The target is a putative ArsR family transcriptional regulator from Rhodospirillales.

Target sequence: MEYEPTDLFAVLADLTRLRCLTLLAKEPSLCVCHLVDAMREPQPKLSKHLGVLREMGLVADERKAQWVHYSLKTDLPAWVRAALDAAFEGTNKQQPYADDAKRLKARLSPSCDKAA

Starting minibinder: DVSEEIYVEAYNFLTRQVYSYFKKLGRSEKILFEIMPDLQELYKEEFPEYAEDKPYFFLDFMQDFHYRYFLR

Structure prediction before any mutation:
Amino acid sequence: MEYEPTDLFAVLADLTRLRCLTLLAKEPSLCVCHLVDAMREPQPKLSKHLGVLREMGLVADERKAQWVHYSLKTDLPAWVRAALDAAFEGTNKQQPYADDAKRLKARLSPSCDKAA
Amino acid sequence: DVSEEIYVEAYNFLTRQVYSYFKKLGRSEKILFEIMPDLQELYKEEFPEYAEDKPYFFLDFMQDFHYRYFLR
């Protein structure tokens, strides 16, 4: 996967996408329902932005039974990973990212993963 | 295409279909999962090019609806 730098930074220069990435960095994987609950943003908006992140090659999706889980890609080039890590240094201590993370921690539920 | 408008349209359409089925058949997890194949077909029929291009939107909708309505 090639990562054109201006495309990468343009993708990162969106509040919703950066909030999603910050939360995805904190867990092995998340469903859209976790993101909706943590960010208080509607599902269609988040699904749109997750699609952009997937097309850019930053986020992977995996079918687990009938559901989809999202995660940060683990096979990123070193410079892309370094750019993400620098962004997370900036977001982890600021709002709205800090409150997003608190809500995620408080509201993680095994019920979403156990849905039949 | 990153247009939020079509995503909202699909979300509203699927929401209306779920409640229509719930009105006729009942409001339960069992019914939700039983109607899921029919809902997916309605989604593909109403948004044919979009459904092919955005294959996970339907599953995101269903998982989020299930979580909000029955689990949270």

Every structure and every effect on binding described here comes from computation, not from experiment.

Q: What is the likely effect of L59K+D60W on the starting binder, which serves as the first parent sequence?

A: Likely a large loss in binding. In the parent, Leu59 of the binder's fourth helix rests against target Arg63 and Val68, while Asp60 hydrogen-bonds to target Ser47 and Tyr70. The variant cannot be placed reliably on the target. Lysine brings positive charge near an arginine and tryptophan may crowd a polar site, so either could be responsible.

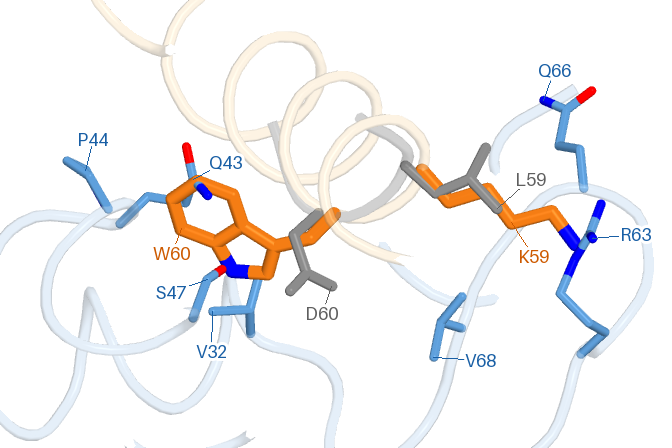
L59K+D60W is overlaid on the parent's pose near target Ser47, Arg63 and Val68, with old side chains gray, new ones orange and target residues blue. Dashes in these pictures mark polar contacts in a single prediction; some don't hold up in repeat predictions, and the text doesn't count them.

Q: How should the F33L+M62K variant rank against the parent sequence in binding the target?

A: Far below it, by prediction. Binder Phe33, in the second helix, and Met62, in the fourth, both lie against target Trp67, and Phe33 also meets target Gln66. The variant has no dependable docked structure. Shrinking one nonpolar partner and charging the other plausibly spoils the cover around the tryptophan ring.

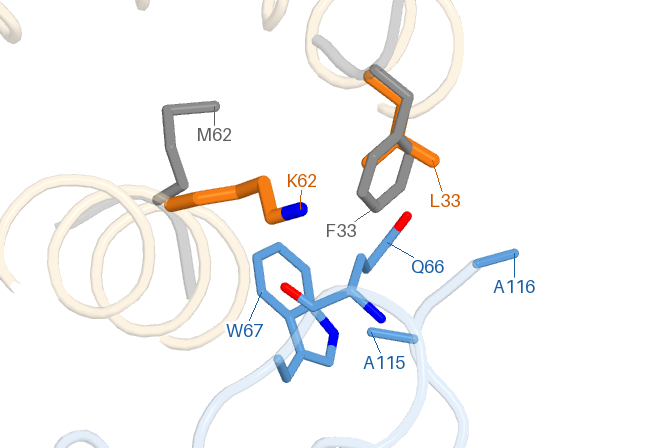
F33L+M62K is overlaid on the parent's pose beside target Gln66 and Trp67.

Q: Is L39I+Y50L positive, negative or null for affinity?

A: Positive, most likely. These positions, in the binder's second and third helices, make no lasting contact with the target before or after. Binder Phe57 and Asp60 even lose touch with target Gln43, so the contacts do not explain the gain. Better packing within the binder is one possibility. Both edits enter the parent sequence.

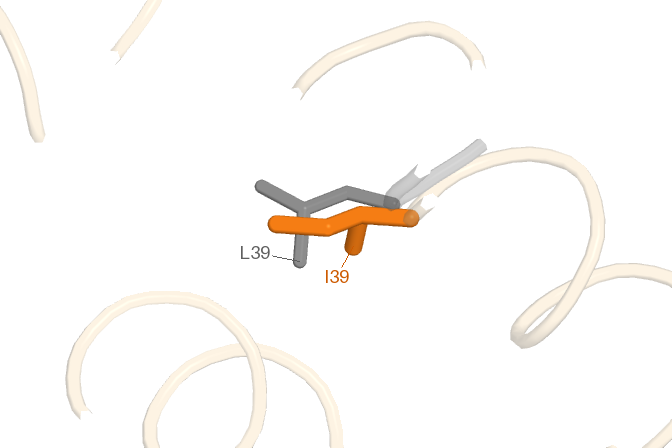
L39I is shown, with no target residue near enough to draw.

Q: What is Y56N+L71V likely to do to binding?

A: Likely strengthen it. In the fourth helix, binder Tyr56 lies against target Asp61, Arg63 and Val68. Asn56 keeps the Val68 contact and hydrogen-bonds to target Asp61, Arg63 and Tyr70. A compact amide that both donates and accepts hydrogen bonds seems suited to this polar patch of strand. Binder position 71 stays off the interface, though its edit may still contribute. Both edits are carried forward.

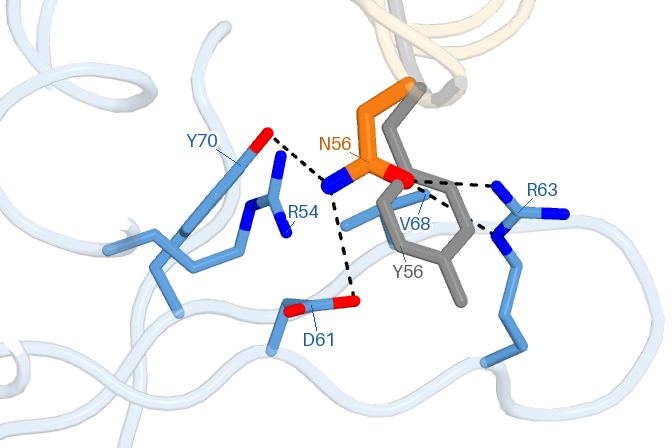
Y56N is shown among target Asp61, Arg63, Val68 and Tyr70.

Q: Where should the F61E variant rank relative to the parent sequence?

A: Far below it in predicted binding. Binder Phe61, in the fourth helix, only grazes target Gln43, and Glu61 actually makes fuller contact. Nearby, however, binder Gln63 loses its hydrogen bond to the backbone of target Val68, and binder Asp64 leaves target Cys33. The phenylalanine may support the binder's own fold, a role that a charged side chain would fill poorly.

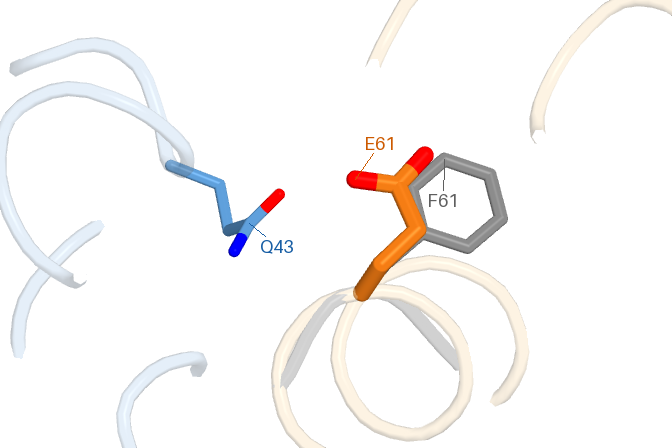
F61E is shown beside target Gln43.

Q: Does F70R+R72P rate as positive, negative or null for affinity?

A: Negative, most likely. The binder's terminal Arg72 forms a salt bridge with target Asp37, which proline cannot maintain. Arg70 merely brushes target Ala115, where Phe70 had no stable contact. Binder Arg68 takes up a bridge to Asp37, but binder Tyr67 loses its hydrogen bond and packing there, so the replacement appears insufficient.

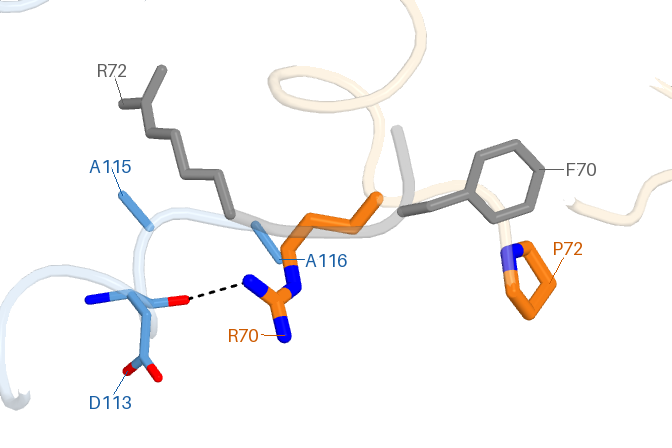
F70R+R72P is shown near target Asp113, Ala115 and Ala116, with the parent overlaid on the new pose.

Q: What is the likely effect of F33Y+R72E?

A: Likely a large loss in binding. Binder Tyr33 stays against target Trp67 and adds a hydrogen bond to target Gln66. Glu72 trades the salt bridge with target Asp37 for one with target Arg107, leaving two acids close together. Binder contacts with target Cys33 also fall away. Repulsion from Asp37 is a reasonable suspect, but the added hydroxyl could also be costly.

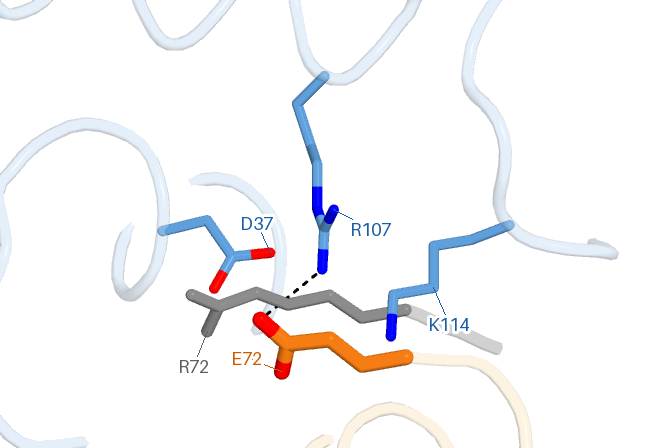
R72E is shown with target Asp37, Arg107 and Lys114.

Q: How should the F57R variant rank against the parent sequence?

A: Far lower in modelled binding. Binder Phe57, in the fourth helix, sits against Pro44 and Ser47 of a target helix. Arg57 loses the proline and scarcely reaches the serine. This single edit suggests that the site needs a flat nonpolar surface, which a flexible, charged chain does not supply.

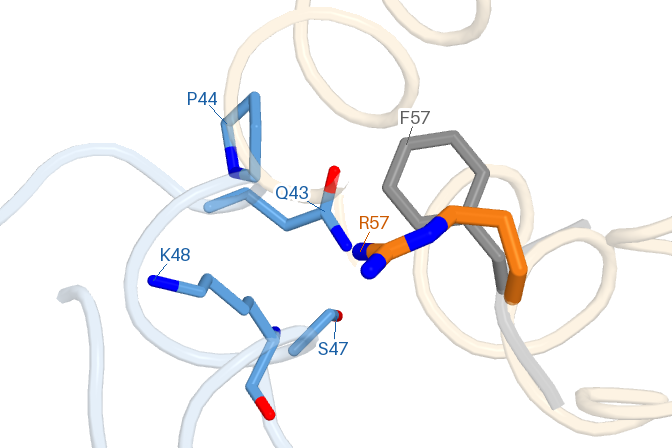
F57R is shown near target Gln43, Pro44, Ser47 and Lys48.

Q: Is M62E positive, negative or null for affinity?

A: Negative, most likely. Binder Glu62 still touches target Trp67, as methionine does, but binder Met36 loses that ring and binder Gln63 loses its bond to the backbone of target Val68. A carboxylate is probably a poorer neighbor for tryptophan than a nonpolar side chain, even when the contact survives.

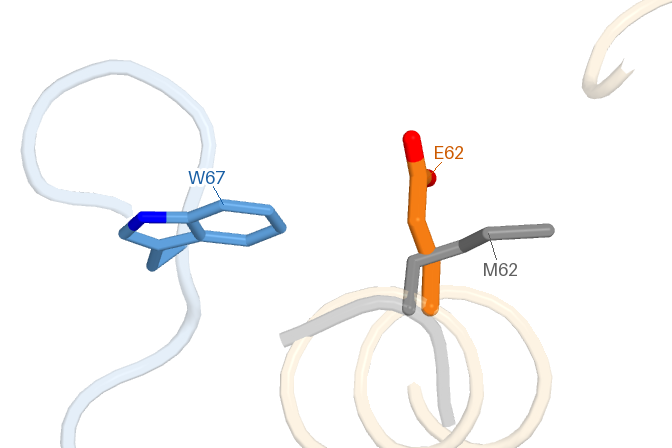
M62E is shown against target Trp67.

Q: What is F57I+Q63R likely to do to binding?

A: Likely weaken it greatly, and no trustworthy complex emerges. Isoleucine keeps binder position 57 nonpolar but removes the ring that covers target Pro44. Binder Gln63 fits among target Cys31, Cys33 and Trp67 and hydrogen-bonds to the backbone of target Val68, a niche that may be too tight for arginine. The two effects cannot be separated.

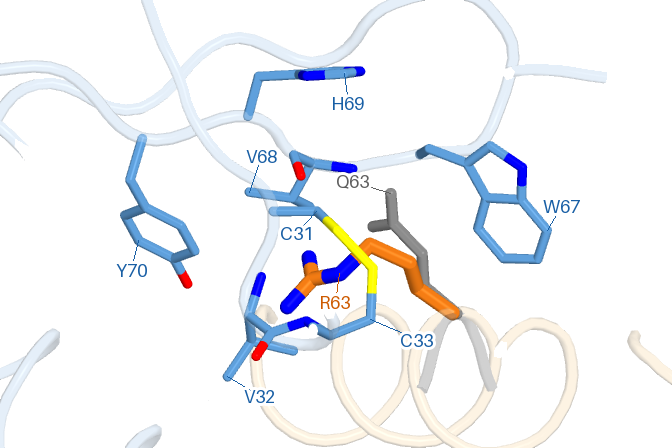
Q63R is overlaid on the parent's pose among target Cys31, Cys33, Trp67 and Val68.

Q: Where should the F57N+Y67S variant rank relative to the parent sequence?

A: Far below it in predicted binding. Binder Asn57 gives up target Pro44 and hardly meets target Ser47. Binder Tyr67, late in the fourth helix, covers target Cys33, His34 and Asp37 and hydrogen-bonds to the last, whereas serine only skims Asp37. The binder shifts, and its Asp60 loses Ser47. Removing two aromatic supports probably loosens the whole helix.

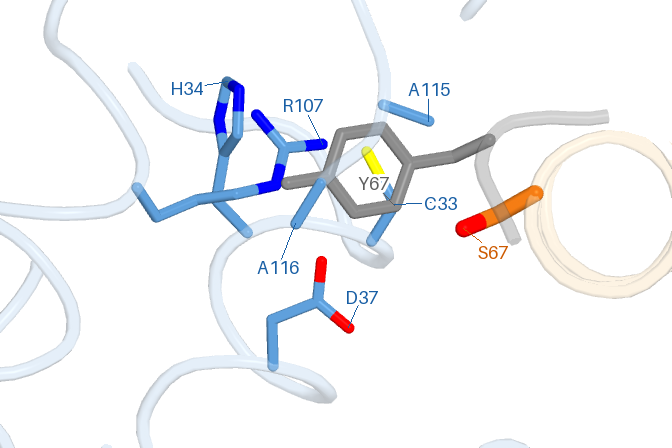
Y67S is shown near target Cys33, His34 and Asp37.

Q: Does D60N+F61Q rate as positive, negative or null for affinity?

A: Strongly negative, most likely. Binder Asn60 preserves the hydrogen bonds to target Ser47 and Tyr70, and Gln61 adds one to target Gln43. Yet binder Tyr11 leaves Gln43, and binder Gln63 and Asp64 leave target Cys33. The result fits the earlier cost of making binder position 61 polar, although losing the charge of Asp60 may matter too.

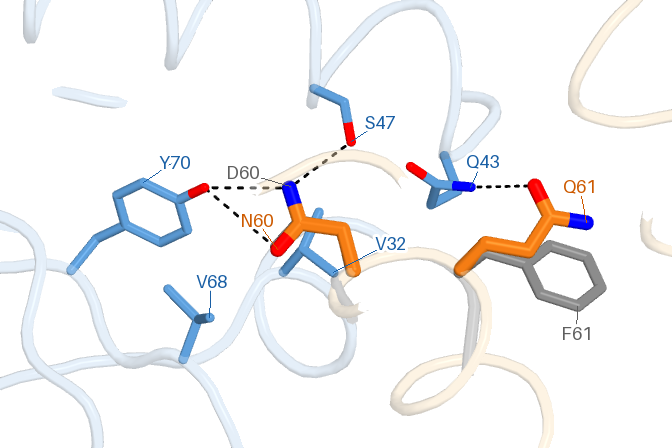
D60N+F61Q is shown with target Val32, Gln43, Ser47 and Tyr70.

Q: What is the likely effect of Y7W+K54H?

A: Likely no real change in binding. In the binder's first helix, Trp7 keeps tyrosine's contact with target Lys48 and exchanges target Pro44 for Ser47. In the loop before the fourth helix, His54 gives up lysine's salt bridge to target Glu55. Both edits may be tolerated, or their effects may cancel. The parent sequence stays as it is.

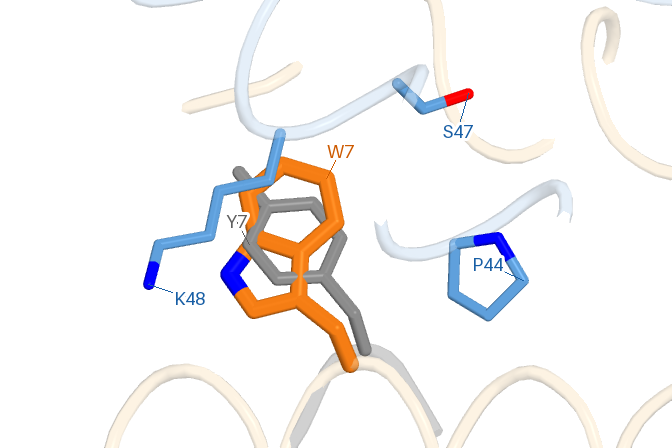
Y7W is shown beside target Pro44, Ser47 and Lys48.

Q: How should the E4K+K54W variant rank against the parent sequence?

A: Far lower in computed binding. Binder Glu4, in the first helix, lies against target Lys45, while neither Lys4 nor Trp54 holds any contact. The bridge to target Glu55 disappears, but it also does so in the histidine variant, which comes out level. Positive charge facing target Lys45 and Lys48, or tryptophan's bulk in the loop, seems a better explanation.

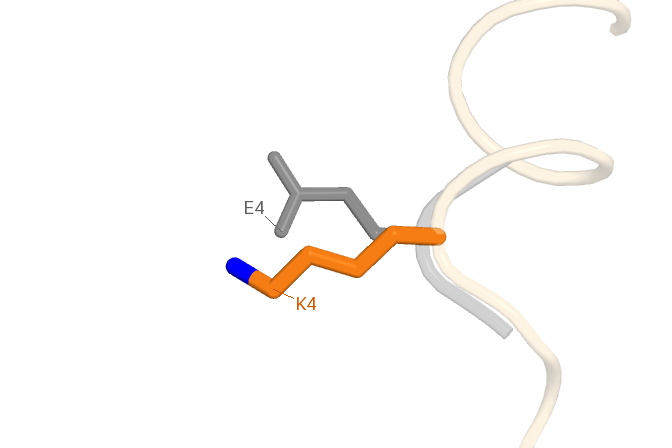
E4K is shown with the parent overlaid on the new pose and no target residue near enough to draw.

Q: Is F33W+N56Y positive, negative or null for affinity?

A: Negative, most likely. Binder Trp33 meets the same target residues as phenylalanine, Gln66 and Trp67. Restoring binder Tyr56 keeps the hydrogen bond to target Asp61 but forfeits those to target Arg63 and Tyr70. This agrees with a preference for asparagine there, though the larger ring at position 33 may share the cost.

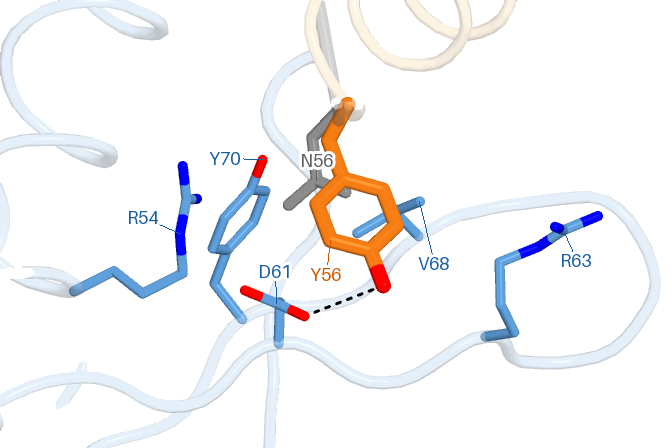
N56Y is shown among target Asp61, Arg63, Val68 and Tyr70.

Q: What is K54N likely to do to binding?

A: Likely strengthen it. Binder Asn54 exchanges the salt bridge with target Glu55 for a hydrogen bond to the backbone of target Ser47. The start of the binder also engages target Lys48: Asp1 forms a salt bridge, the Val2 backbone makes a hydrogen bond, and Glu4 packs alongside. Some contacts with target Pro44 and Cys33 are lost. The short amide may seat the loop against the target helix in a way that histidine and tryptophan do not. This edit joins the parent sequence.

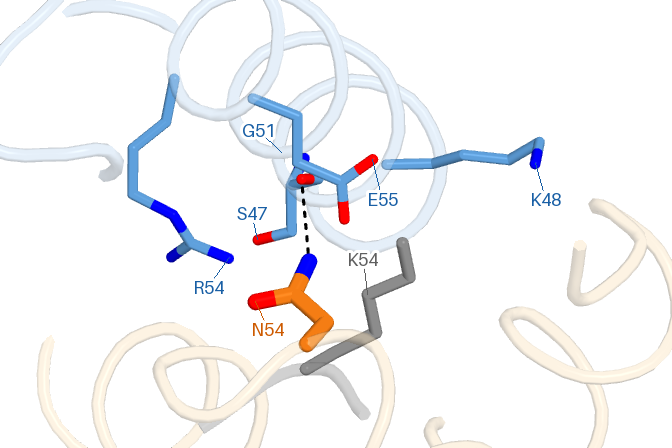
K54N is shown near target Ser47, Lys48, Gly51 and Glu55.

Q: Where should the F57Y+D60Y variant rank relative to the parent sequence?

A: Far below it in predicted binding. Binder Tyr57 hydrogen-bonds to target Gln43 but leaves target Pro44. Binder Tyr60 bonds to target Asp61 and Tyr70 while abandoning target Val32 and Ser47, and binder Asn56 loses its own bond to Tyr70. The larger side chains seem to gain their new contacts by displacing better ones.

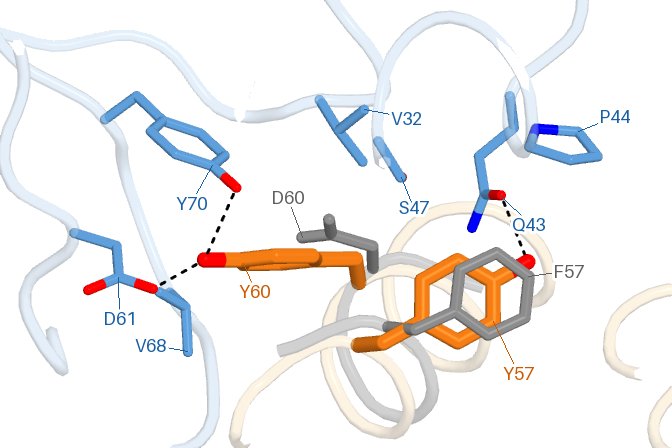
F57Y+D60Y is shown with target Gln43, Pro44, Ser47, Asp61 and Tyr70.

The best design carries L39I+Y50L+K54N+Y56N+L71V. It is predicted to bind far better than the starting binder, and its interface is modelled with confidence.

Final sequence: DVSEEIYVEAYNFLTRQVYSYFKKLGRSEKILFEIMPDIQELYKEEFPELAEDNPNFFLDFMQDFHYRYFVR

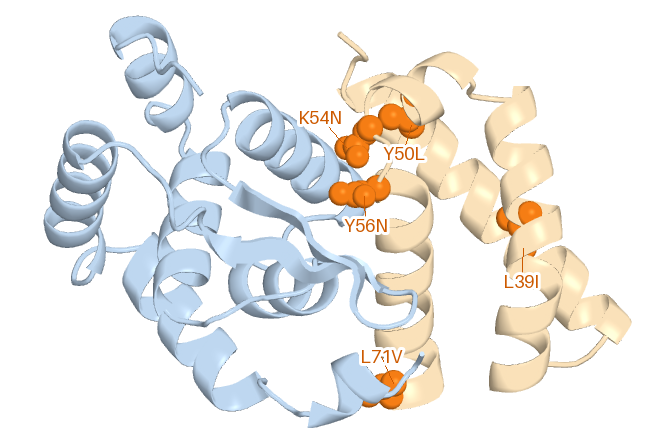
The whole final complex is shown with the target pale blue, the binder pale orange and the side chains that differ from the start as orange spheres.

The predictions favor an interface built around the binder's fourth helix. It calls for phenylalanine at 57 against target Pro44 and Ser47, leucine at 59 against target Val68, and a small hydrogen-bonding aspartate at 60 between target Ser47 and Tyr70. Binder Phe33 and Met62 give target Trp67 nonpolar company, Gln63 reaches the target backbone, and Tyr67 and Arg72 hold target Asp37. Short amides at binder positions 54 and 56 suit the neighboring polar surface, while an acidic start to the binder complements target Lys45 and Lys48.

Single edits argue most clearly against charge at binder positions 57, 61 and 62, even though Phe61 hardly contacts the target. Paired edits suggest, less certainly, avoiding bulk at 60 and 63, positive charge at 4, and the loss of Tyr67 or Arg72. Extra hydrogen bonds do not reliably improve predicted binding when the surrounding packing is disturbed.